# Mutating a minibinder against ribonuclease HII from Corynebacterium jeikeium

Target sequence: MERELESAGLGPVAGVDEAGRGACCGPISIAACILPSDLDGVGLDRLTDSKKLTEKTRERLYDVIRDVAVSYSIIHISAEDIDRFGIQHANVSGMRRAVAALDVQPGYVLTDAVKVPGLPMPHLPVVKGDQMAKCISAASVLAKVSRDRVLRTLDEEFPGYGLASHKGYGTKAHMTAVSLHGGTPYHRYSYKNVAAAHEQWLKGKDRG

Starting binder sequence: MVRYYEGETYLRVYEWPDEEGNPAAIQVVRNEKGQLVIVVYLGDGRYEVEIVPPEKLDEVLDKVLDKYVYR

Computed backbone of the complex, before any changes:
């Protein structure tokens, strides 16, 4: 896809993807990436399988992508801003910001199944785009790895929630921890599971 | 139903859900040299990209629409 768009004079082509939209703690992370036209021998052969990779392999791909990319950007939008503006707004505005943050302006943008109105260049939402377009797959790895690192740092600051393990997703263990200790400043209180667990903590606090 | 629109970024866009409900689109855009390009994306992953002379735009676009939208 990217090659055909570039051959038609629509390049450079940027891929855009997010990580953590469904998590109840931590940021939503959005990345944009422009890859070089020739990727032979750079070590990105497994890029289109990124969802099935080990954490170690994903970290290696992250380093390779940053080394070979023509341009890339990574944007983190806080849980507080998600609560204030909504997850859909955060995702779409974050994708616009990720594209705007590229130091090489793309002529065309590919997104993973998300329409992004207000981009200053043409774009196309691609179904299963992280499997169909290498630039989207690269953006997916950049967003995922950078977000996972944020959650590991939050786990050190707020031990006992399991953030390094579940990466902020709403597991039973995570919600149990919120009901016992309350939510952190980095929890998304607009999400129903966090709101309910935090309310349960407040009730237990009053009885205690 | 086919959704049509125009804008600063696109000269023409046609969007529709395919038989599985996946988004499909036909875009008419201008490249860096000012040439017209038709981009076809079908929800099953098939795509076509073609530079089109201005005098042939309506002819080619009608054929693409007949093939994928109004077949």
């Amino acid at each position: 896809m990217e090659r055909e768009l570039e051959s038609a004079g629509l390049g450079p082509v940027a891929g855009v993807d997010e990580a953590g939209r469904g998590a109840c703690c931590g940021p939503i992370s959005i990345a944009a990436c422009i890859l070089p036209s020739d990727l032979d021998g750079v070590g990105l052969d497994r890029l289109t399988d990124s969802k099935k990779l080990t954490e170690k392999t994903r970290e290696r791909l992250y380093d390779v992508i940053r080394d070979v990319a023509v341009s890339y950007s990574i944007i983190h939008i806080s849980a507080e801003d998600i609560d204030r503006f909504g997850i859909q707004h955060a995702n779409v505005s974050g994708m616009r910001r990720a594209v705007a943050a590229l130091d090489v302006q793309p002529g065309y943008v590919l997104t993973d199944a998300v329409k992004v109105p207000g981009l200053p260049m043409p774009h196309l939402p691609v179904v299963k785009g992280d499997q169909m377009a290498k630039c989207i797959s690269a953006a997916s790895v950049l967003a995922k790895v950078s977000r996972d690192r944020v959650l590991r740092t939050l786990d050190e600051e707020f031990p006992g929630y399991g953030l390094a393990s579940h990466k902020g997703y709403g597991t039973k263990a995570h919600m149990t921890a919120v009901s016992l200790h309350g939510g952190t400043p980095y929890h998304r209180y607009s999400y129903k599971n966090v709101a309910a667990a935090h309310e349960q903590w407040l009730k237990g606090k009053d009885r205690g | 139903m086919v959704r049509y629109y125009e804008g600063e970024t696109y000269l023409r866009v046609y969007e529709w859900p395919d038989e599985e409900g996946n988004p499909a689109a036909i875009q008419v855009v201008r490249n860096e040299k000012g040439q017209l390009v038709i981009v076809v994306y079908l929800g099953d992953g098939r795509y076509e990209v073609e530079i089109v002379p201005p005098e042939k735009l309506d002819e080619v676009l009608d054929k693409v629409l007949d093939k994928y939208v109004y077949r």

All structures and binding effects described here were predicted computationally, not measured.

## Glutamate 32 to lysine, tyrosine 41 to valine

This pair of binder mutations was predicted to impair binding. On the binder's fourth strand, Tyr41 had packed against target Met1, Leu124 and Val126 and hydrogen-bonded to the Val127 backbone, whereas the short valine reached only Leu124. In a binder loop, Lys32 traded a backbone hydrogen bond with target Gly9 for a bond to Gly11. Losing the ring was the likelier cost.

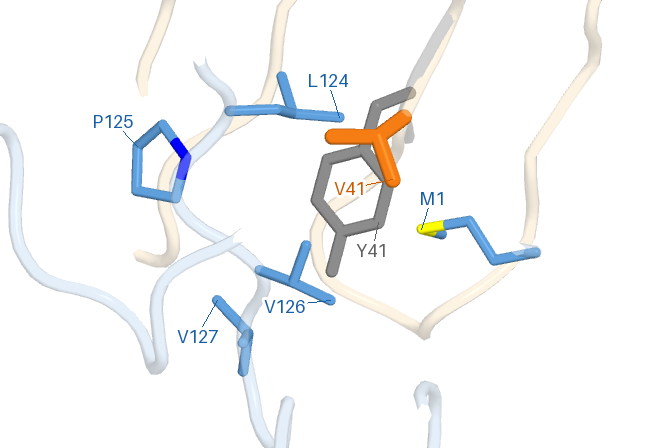
Tyrosine 41 to valine near target Met1, Leu124, Val126 and Val127, with the old side chain gray, the new one orange and target residues blue. Throughout, dashed lines are the polar contacts of just the one model drawn; a bond that most other predictions lack is treated as absent in the text.

## Valine 37 to alanine, tyrosine 41 to tryptophan, valine 49 to tyrosine

Predicted binding was greatly reduced. Binder Val37, on strand four, had rested on target Ala8 and Leu10, and Val49, on strand five, on target Glu4 and Leu5. The mutant could not be placed reliably, so its contacts were unknown. Larger rings may have crowded the interface while alanine left a gap.

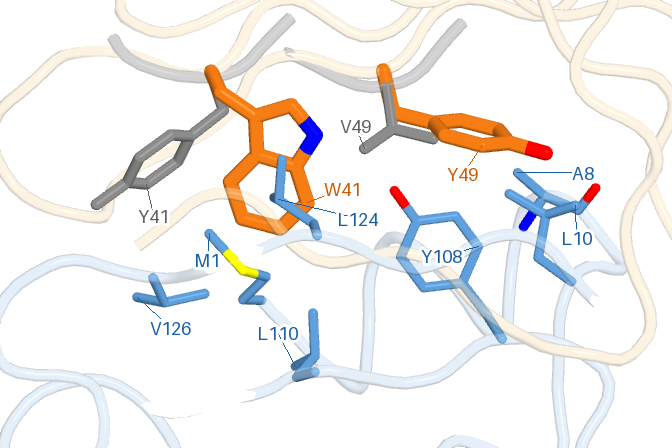
Tyrosine 41 to tryptophan and valine 49 to tyrosine, overlaid on the earlier design's pose near target Met1, Ala8, Leu10 and Leu124.

## Leucine 11 to proline, glutamate 32 to asparagine

These mutations were predicted to be neutral, and the starting design was retained. Binder position 11, on strand two, made no consistent target contact with either residue. Binder Asn32 kept the backbone bond to target Gly9 and added packing and further hydrogen bonding there, without a net gain.

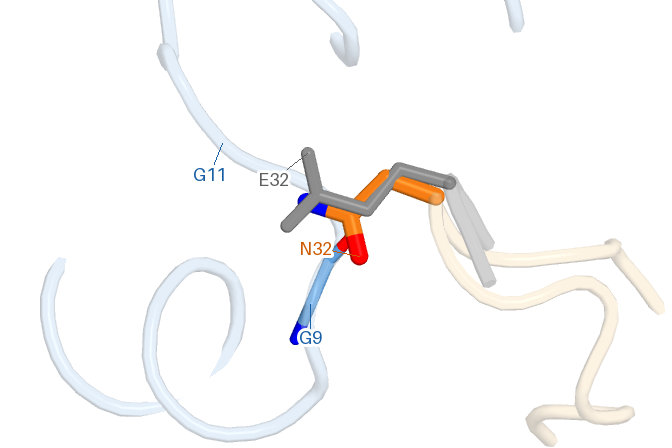
Glutamate 32 to asparagine beside target Gly9 and Gly11.

## Threonine 9 to asparagine, tyrosine 10 to phenylalanine, glutamate 15 to aspartate, isoleucine 51 to arginine

The combination was predicted to be deleterious. In a binder loop, Phe10 still packed on target Pro122 but lost tyrosine's hydrogen bonds to target His123, a plausible cost of removing the hydroxyl. Elsewhere, binder Asn9 gained contact with target Pro120, Asp15 preserved a salt bridge to target Lys115, and Arg51 stayed against target Ala8 while bonding to the Ser7 backbone.

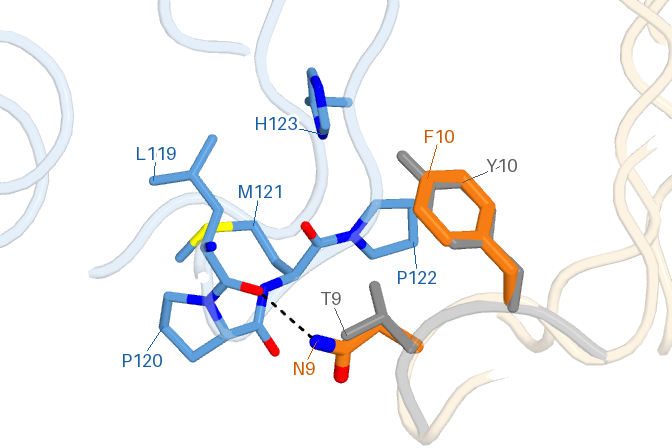
Threonine 9 to asparagine and tyrosine 10 to phenylalanine along target Leu119 to His123.

## Valine 13 to tyrosine, glutamate 32 to asparagine, valine 49 to isoleucine

Predicted binding improved, making this mutant the best design so far. Binder Ile49 packed on target Glu4 and Leu5 as valine had, and its extra carbon may have fitted that helix more snugly. Asn32 again engaged target Gly9, while Tyr13, on strand two, made no lasting contact. Binder Val37 and Val39 lost packing on target Ala8 and Leu5, respectively, so the contacts did not fully explain the gain.

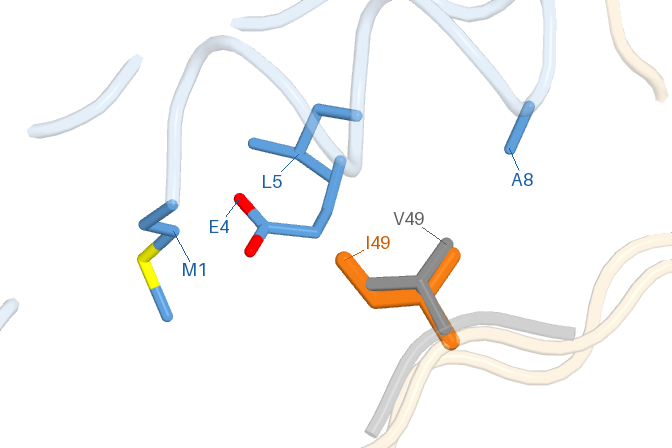
Valine 49 to isoleucine against target Glu4, Leu5 and Ala8.

## Glutamate 15 to aspartate, asparagine 31 to glutamine, isoleucine 49 to serine

This mutant was predicted to impair binding severely, and no trustworthy complex emerged. On strand three, binder Asn31 had bonded to the backbone of target Ala8 and packed on Gly9 and Leu10, a fit the longer glutamine might have spoiled. Serine also removed the hydrophobic bulk at binder position 49, and aspartate shortened the partner of target Lys115.

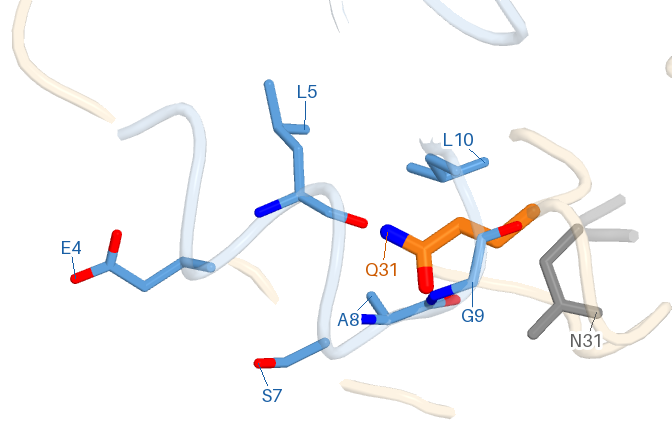
Asparagine 31 to glutamine, overlaid on the earlier design's pose near target Ala8, Gly9 and Leu10.

## Asparagine 22 to leucine, aspartate 44 to serine

The pair was predicted to be beneficial and was carried forward. Binder Leu22, on strand three, gave up asparagine's packing on target Val127, and loop position 44 had no regular target contact before or after. Binder Val37 regained target Ala8, but the contacts otherwise left the improvement unexplained.

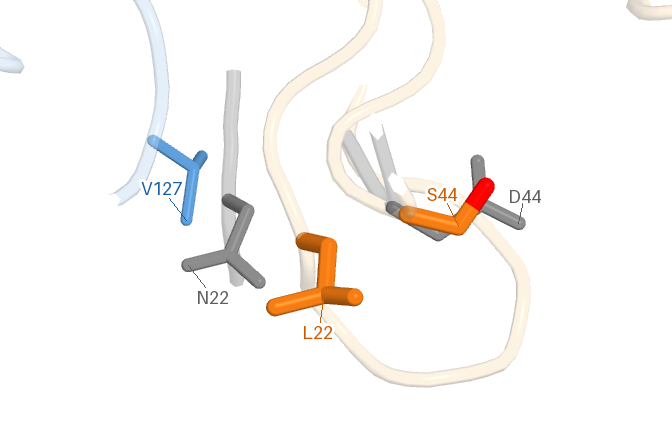
Asparagine 22 to leucine and aspartate 44 to serine, shown with target Val127.

## Tyrosine 10 to glutamine, asparagine 32 to serine, tyrosine 41 to phenylalanine, tyrosine 47 to arginine

Predicted binding fell sharply. Binder Gln10 only grazed target Pro122 and His123, Ser32 stopped packing on target Gly9, and Phe41 lost the bond to target Val127. On strand five, binder Tyr47 had packed against and hydrogen-bonded to target Met1 and Glu4. Arginine kept the packing and formed a salt bridge with Glu4, which apparently could not offset the combined losses.

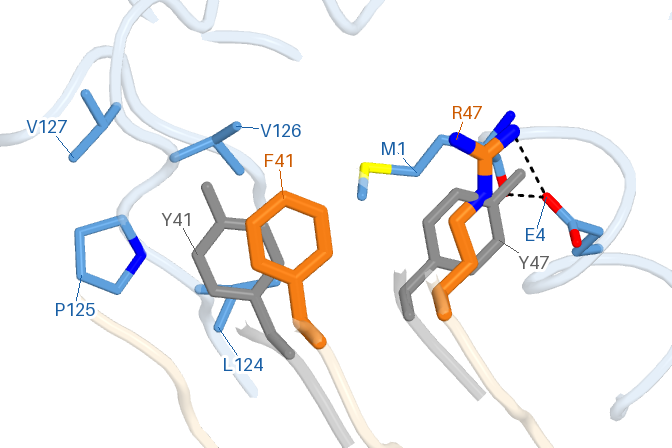
Tyrosine 41 to phenylalanine and tyrosine 47 to arginine near target Met1, Glu4, Leu124 and Val127.

## Asparagine 32 to arginine, tyrosine 41 to phenylalanine

These mutations were predicted to be deleterious. Binder Phe41 preserved the ring's packing but had no hydroxyl to offer the backbone of target Val127. Binder Arg32 kept the backbone bond to target Gly9 and reached Gly11, yet lost asparagine's other Gly9 contacts. Either change could have been responsible.

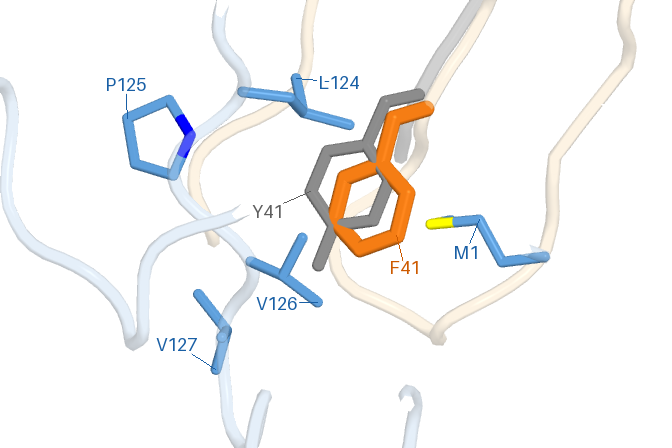
Tyrosine 41 to phenylalanine beside target Met1, Leu124, Val126 and Val127.

## Glutamate 15 to glycine, proline 23 to leucine, tyrosine 41 to phenylalanine, isoleucine 49 to valine

Predicted binding was reduced relative to the best design so far. Binder Gly15, on strand two, had no side chain to pair with target Lys115, and Phe41 again lacked its hydrogen bond. Binder Leu23 packed on target Lys115 and Pro125 instead of Val127. Val49 let go of target Leu5, although binder Val39 picked it up. The missing polar interactions probably contributed.

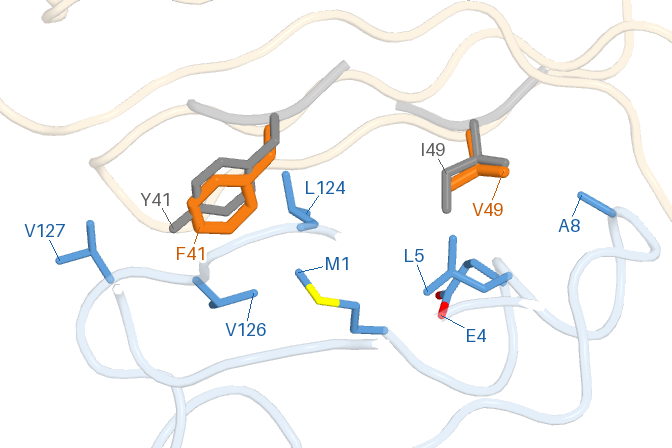
Tyrosine 41 to phenylalanine and isoleucine 49 to valine near target Glu4, Leu5, Leu124 and Val127.

## Glutamate 15 to alanine, valine 29 to phenylalanine, valine 37 to alanine

This mutant was predicted to be strongly deleterious. Binder Ala15 lost the salt bridge, and Ala37 left target Ala8 and merely brushed Leu10. On strand three, binder Phe29 added target Tyr108 to valine's partners, Leu10 and Pro122. Binder Asn31 and Asn32 both lost contacts with target Gly9, suggesting that the redistributed bulk shifted the binder against this loop.

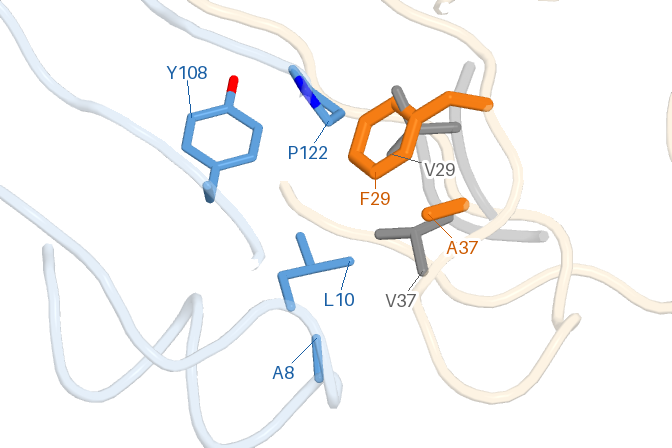
Valine 29 to phenylalanine and valine 37 to alanine around target Ala8, Leu10, Tyr108 and Pro122.

## Arginine 3 to histidine, tyrosine 10 to phenylalanine, glutamine 27 to leucine, tyrosine 47 to leucine

A large loss of binding was predicted. On strand three, binder Gln27 had hydrogen-bonded to target Tyr108 and the His123 backbone, which leucine's hydrocarbon side chain could not do. Binder Phe10 disengaged, and Leu47 packed on target Met1 and Leu5 without hydrogen bonding. Position 3 made no stable contact either way. Binder Val37 and Ile51 also lost their packing, hinting at a broadly loosened interface.

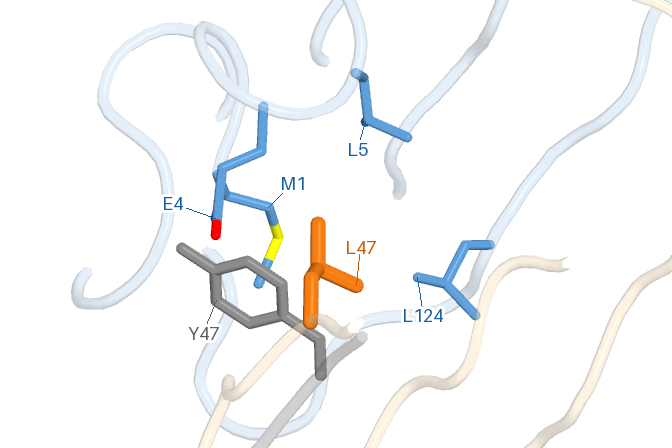
Tyrosine 47 to leucine near target Met1, Glu4 and Leu5.

## Tyrosine 47 to isoleucine, isoleucine 49 to valine

Predicted binding was essentially unchanged, and the mutations were not kept. Binder Ile47 lost tyrosine's hydrogen bonds but packed on target Met1, Glu4 and Leu5. Binder Val49 traded target Leu5 for Ala8, while Val39 also reached Leu5. Hydrophobic packing seemed able to replace the polar contacts here.

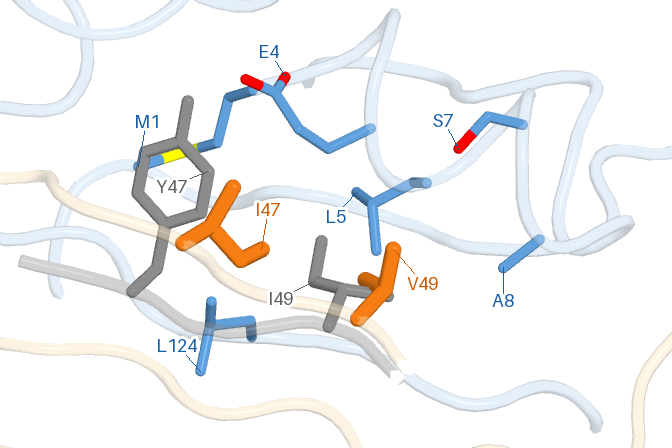
Tyrosine 47 to isoleucine and isoleucine 49 to valine against target Met1, Glu4, Leu5 and Ala8.

## Asparagine 32 to aspartate, tyrosine 41 to phenylalanine

The pair was predicted to impair binding. Binder Asp32 kept its packing and backbone bond with target Gly9 but lost asparagine's additional bond, as expected of a carboxylate that cannot donate hydrogen. Binder Phe41 once more lost the bond to target Val127. This recurring loss implicated the hydroxyl, although no mutant tested it alone.

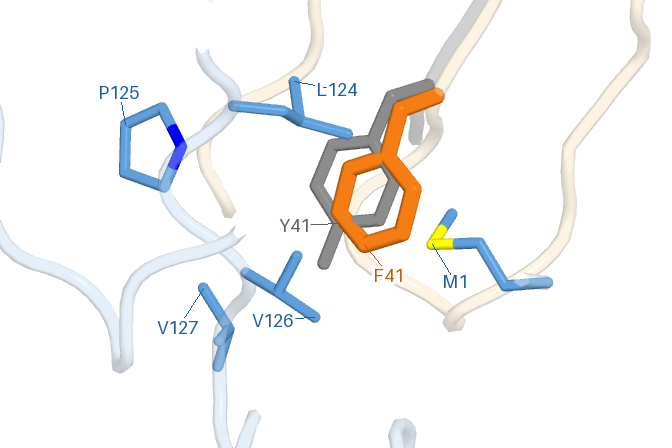
Tyrosine 41 to phenylalanine near target Met1 and Leu124 to Val127.

## Threonine 9 to isoleucine, tryptophan 16 to phenylalanine, proline 17 to glutamate, arginine 46 to lysine

These mutations were predicted to improve binding, and the mutant became the best design so far. Binder Ile9 extended threonine's packing on target Met121 and Pro122 to Pro120, plausibly because a larger hydrophobic side chain suited this nonpolar loop. The other mutations, on strands two and five, had no persistent target contacts, but indirect contributions remained possible.

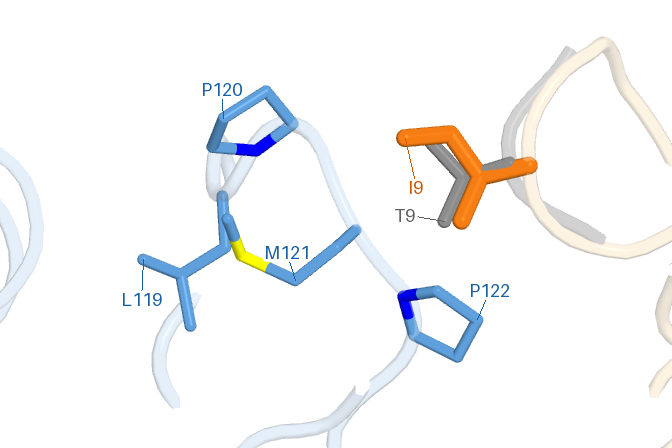
Threonine 9 to isoleucine against target Pro120, Met121 and Pro122.

## Tyrosine 10 to serine, tyrosine 13 to threonine, tyrosine 41 to threonine, tyrosine 47 to arginine

Predicted binding was far weaker. Binder Ser10 lost its hold on target Pro122 and His123, and Thr13 lost tyrosine's faint contact with His123. Binder Thr41 touched only target Leu124, and Arg47 only target Met1, with no salt bridge this time. Short hydroxyl-bearing side chains apparently lacked tyrosine's reach and packing surface.

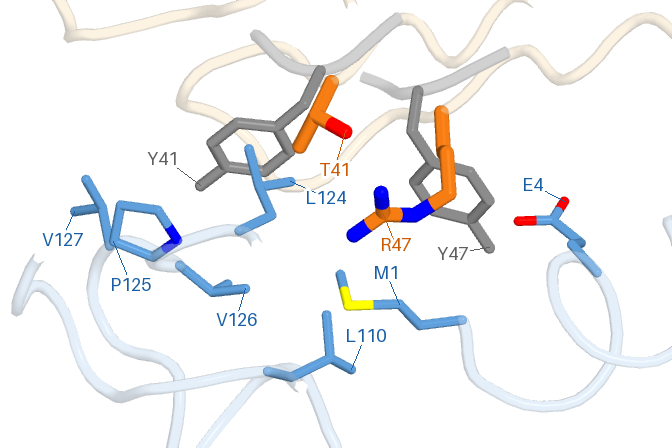
Tyrosine 41 to threonine and tyrosine 47 to arginine near target Met1, Glu4, Leu124 and Val127.

## Isoleucine 9 to valine, glutamine 27 to isoleucine, isoleucine 49 to alanine

The mutant was predicted to be highly deleterious. Binder Val9 no longer reached target Pro120, and Ala49 scarcely met the target helix. Binder Ile27 packed on target Tyr108 and Leu124 but gave up glutamine's hydrogen bonds. Thinner packing and unsatisfied polar groups probably both mattered.

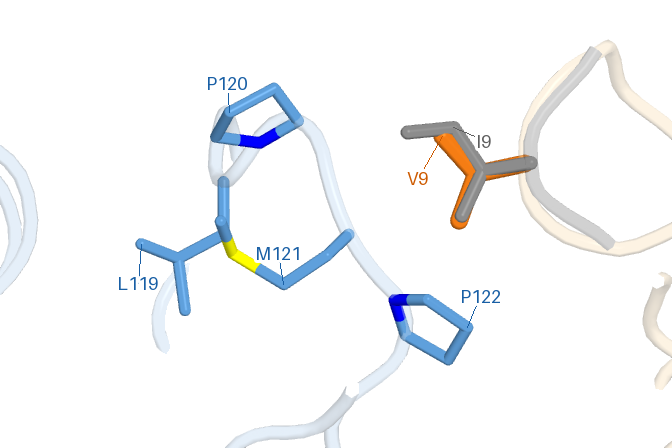
Isoleucine 9 to valine beside target Pro120, Met121 and Pro122.

## The final design and what the target wants

The best design overall carried binder Ile9, Tyr13, Phe16, Glu17, Leu22, Asn32, Ser44, Lys46 and Ile49. Its predicted binding was far better than the starting design's, with a confidently modelled interface.

Final binder sequence: MVRYYEGEIYLRYYEFEDEEGLPAAIQVVRNNKGQLVIVVYLGSGKYEIEIVPPEKLDEVLDKVLDKYVYR

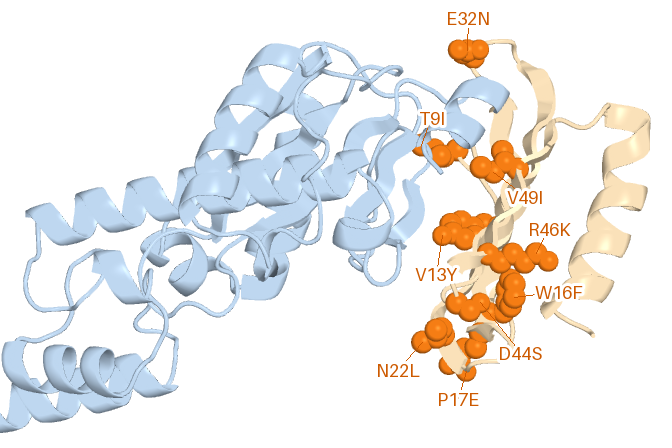
The final complex, with the target pale blue, the binder pale orange and side chains that differ from the start as orange spheres.

Mutations always came in groups, so individual preferences were inferred. The predictions favored tyrosine at binder positions 10 and 41, combining ring packing with hydrogen bonds to target His123 and Val127, respectively. They also favored Gln27 facing target Tyr108 and His123, Asn31 and Asn32 at the target's Gly9 loop, and Glu15 opposite target Lys115.

For packing, they favored medium-sized, branched hydrophobic side chains: binder Ile9 on target Pro120 to Pro122, Val29 and Val37 around target Leu10, and Ile49 and Ile51 along the target helix from Glu4 to Ala8. Binder Tyr47 suited target Met1 and Glu4, though isoleucine was tolerated alongside Val49.

The predictions disfavored mutants that replaced Tyr10 or Tyr41, made position 27 hydrophobic, put arginine at 47, shrank 37 or 49 to alanine or serine, or introduced large rings at 29 or 49.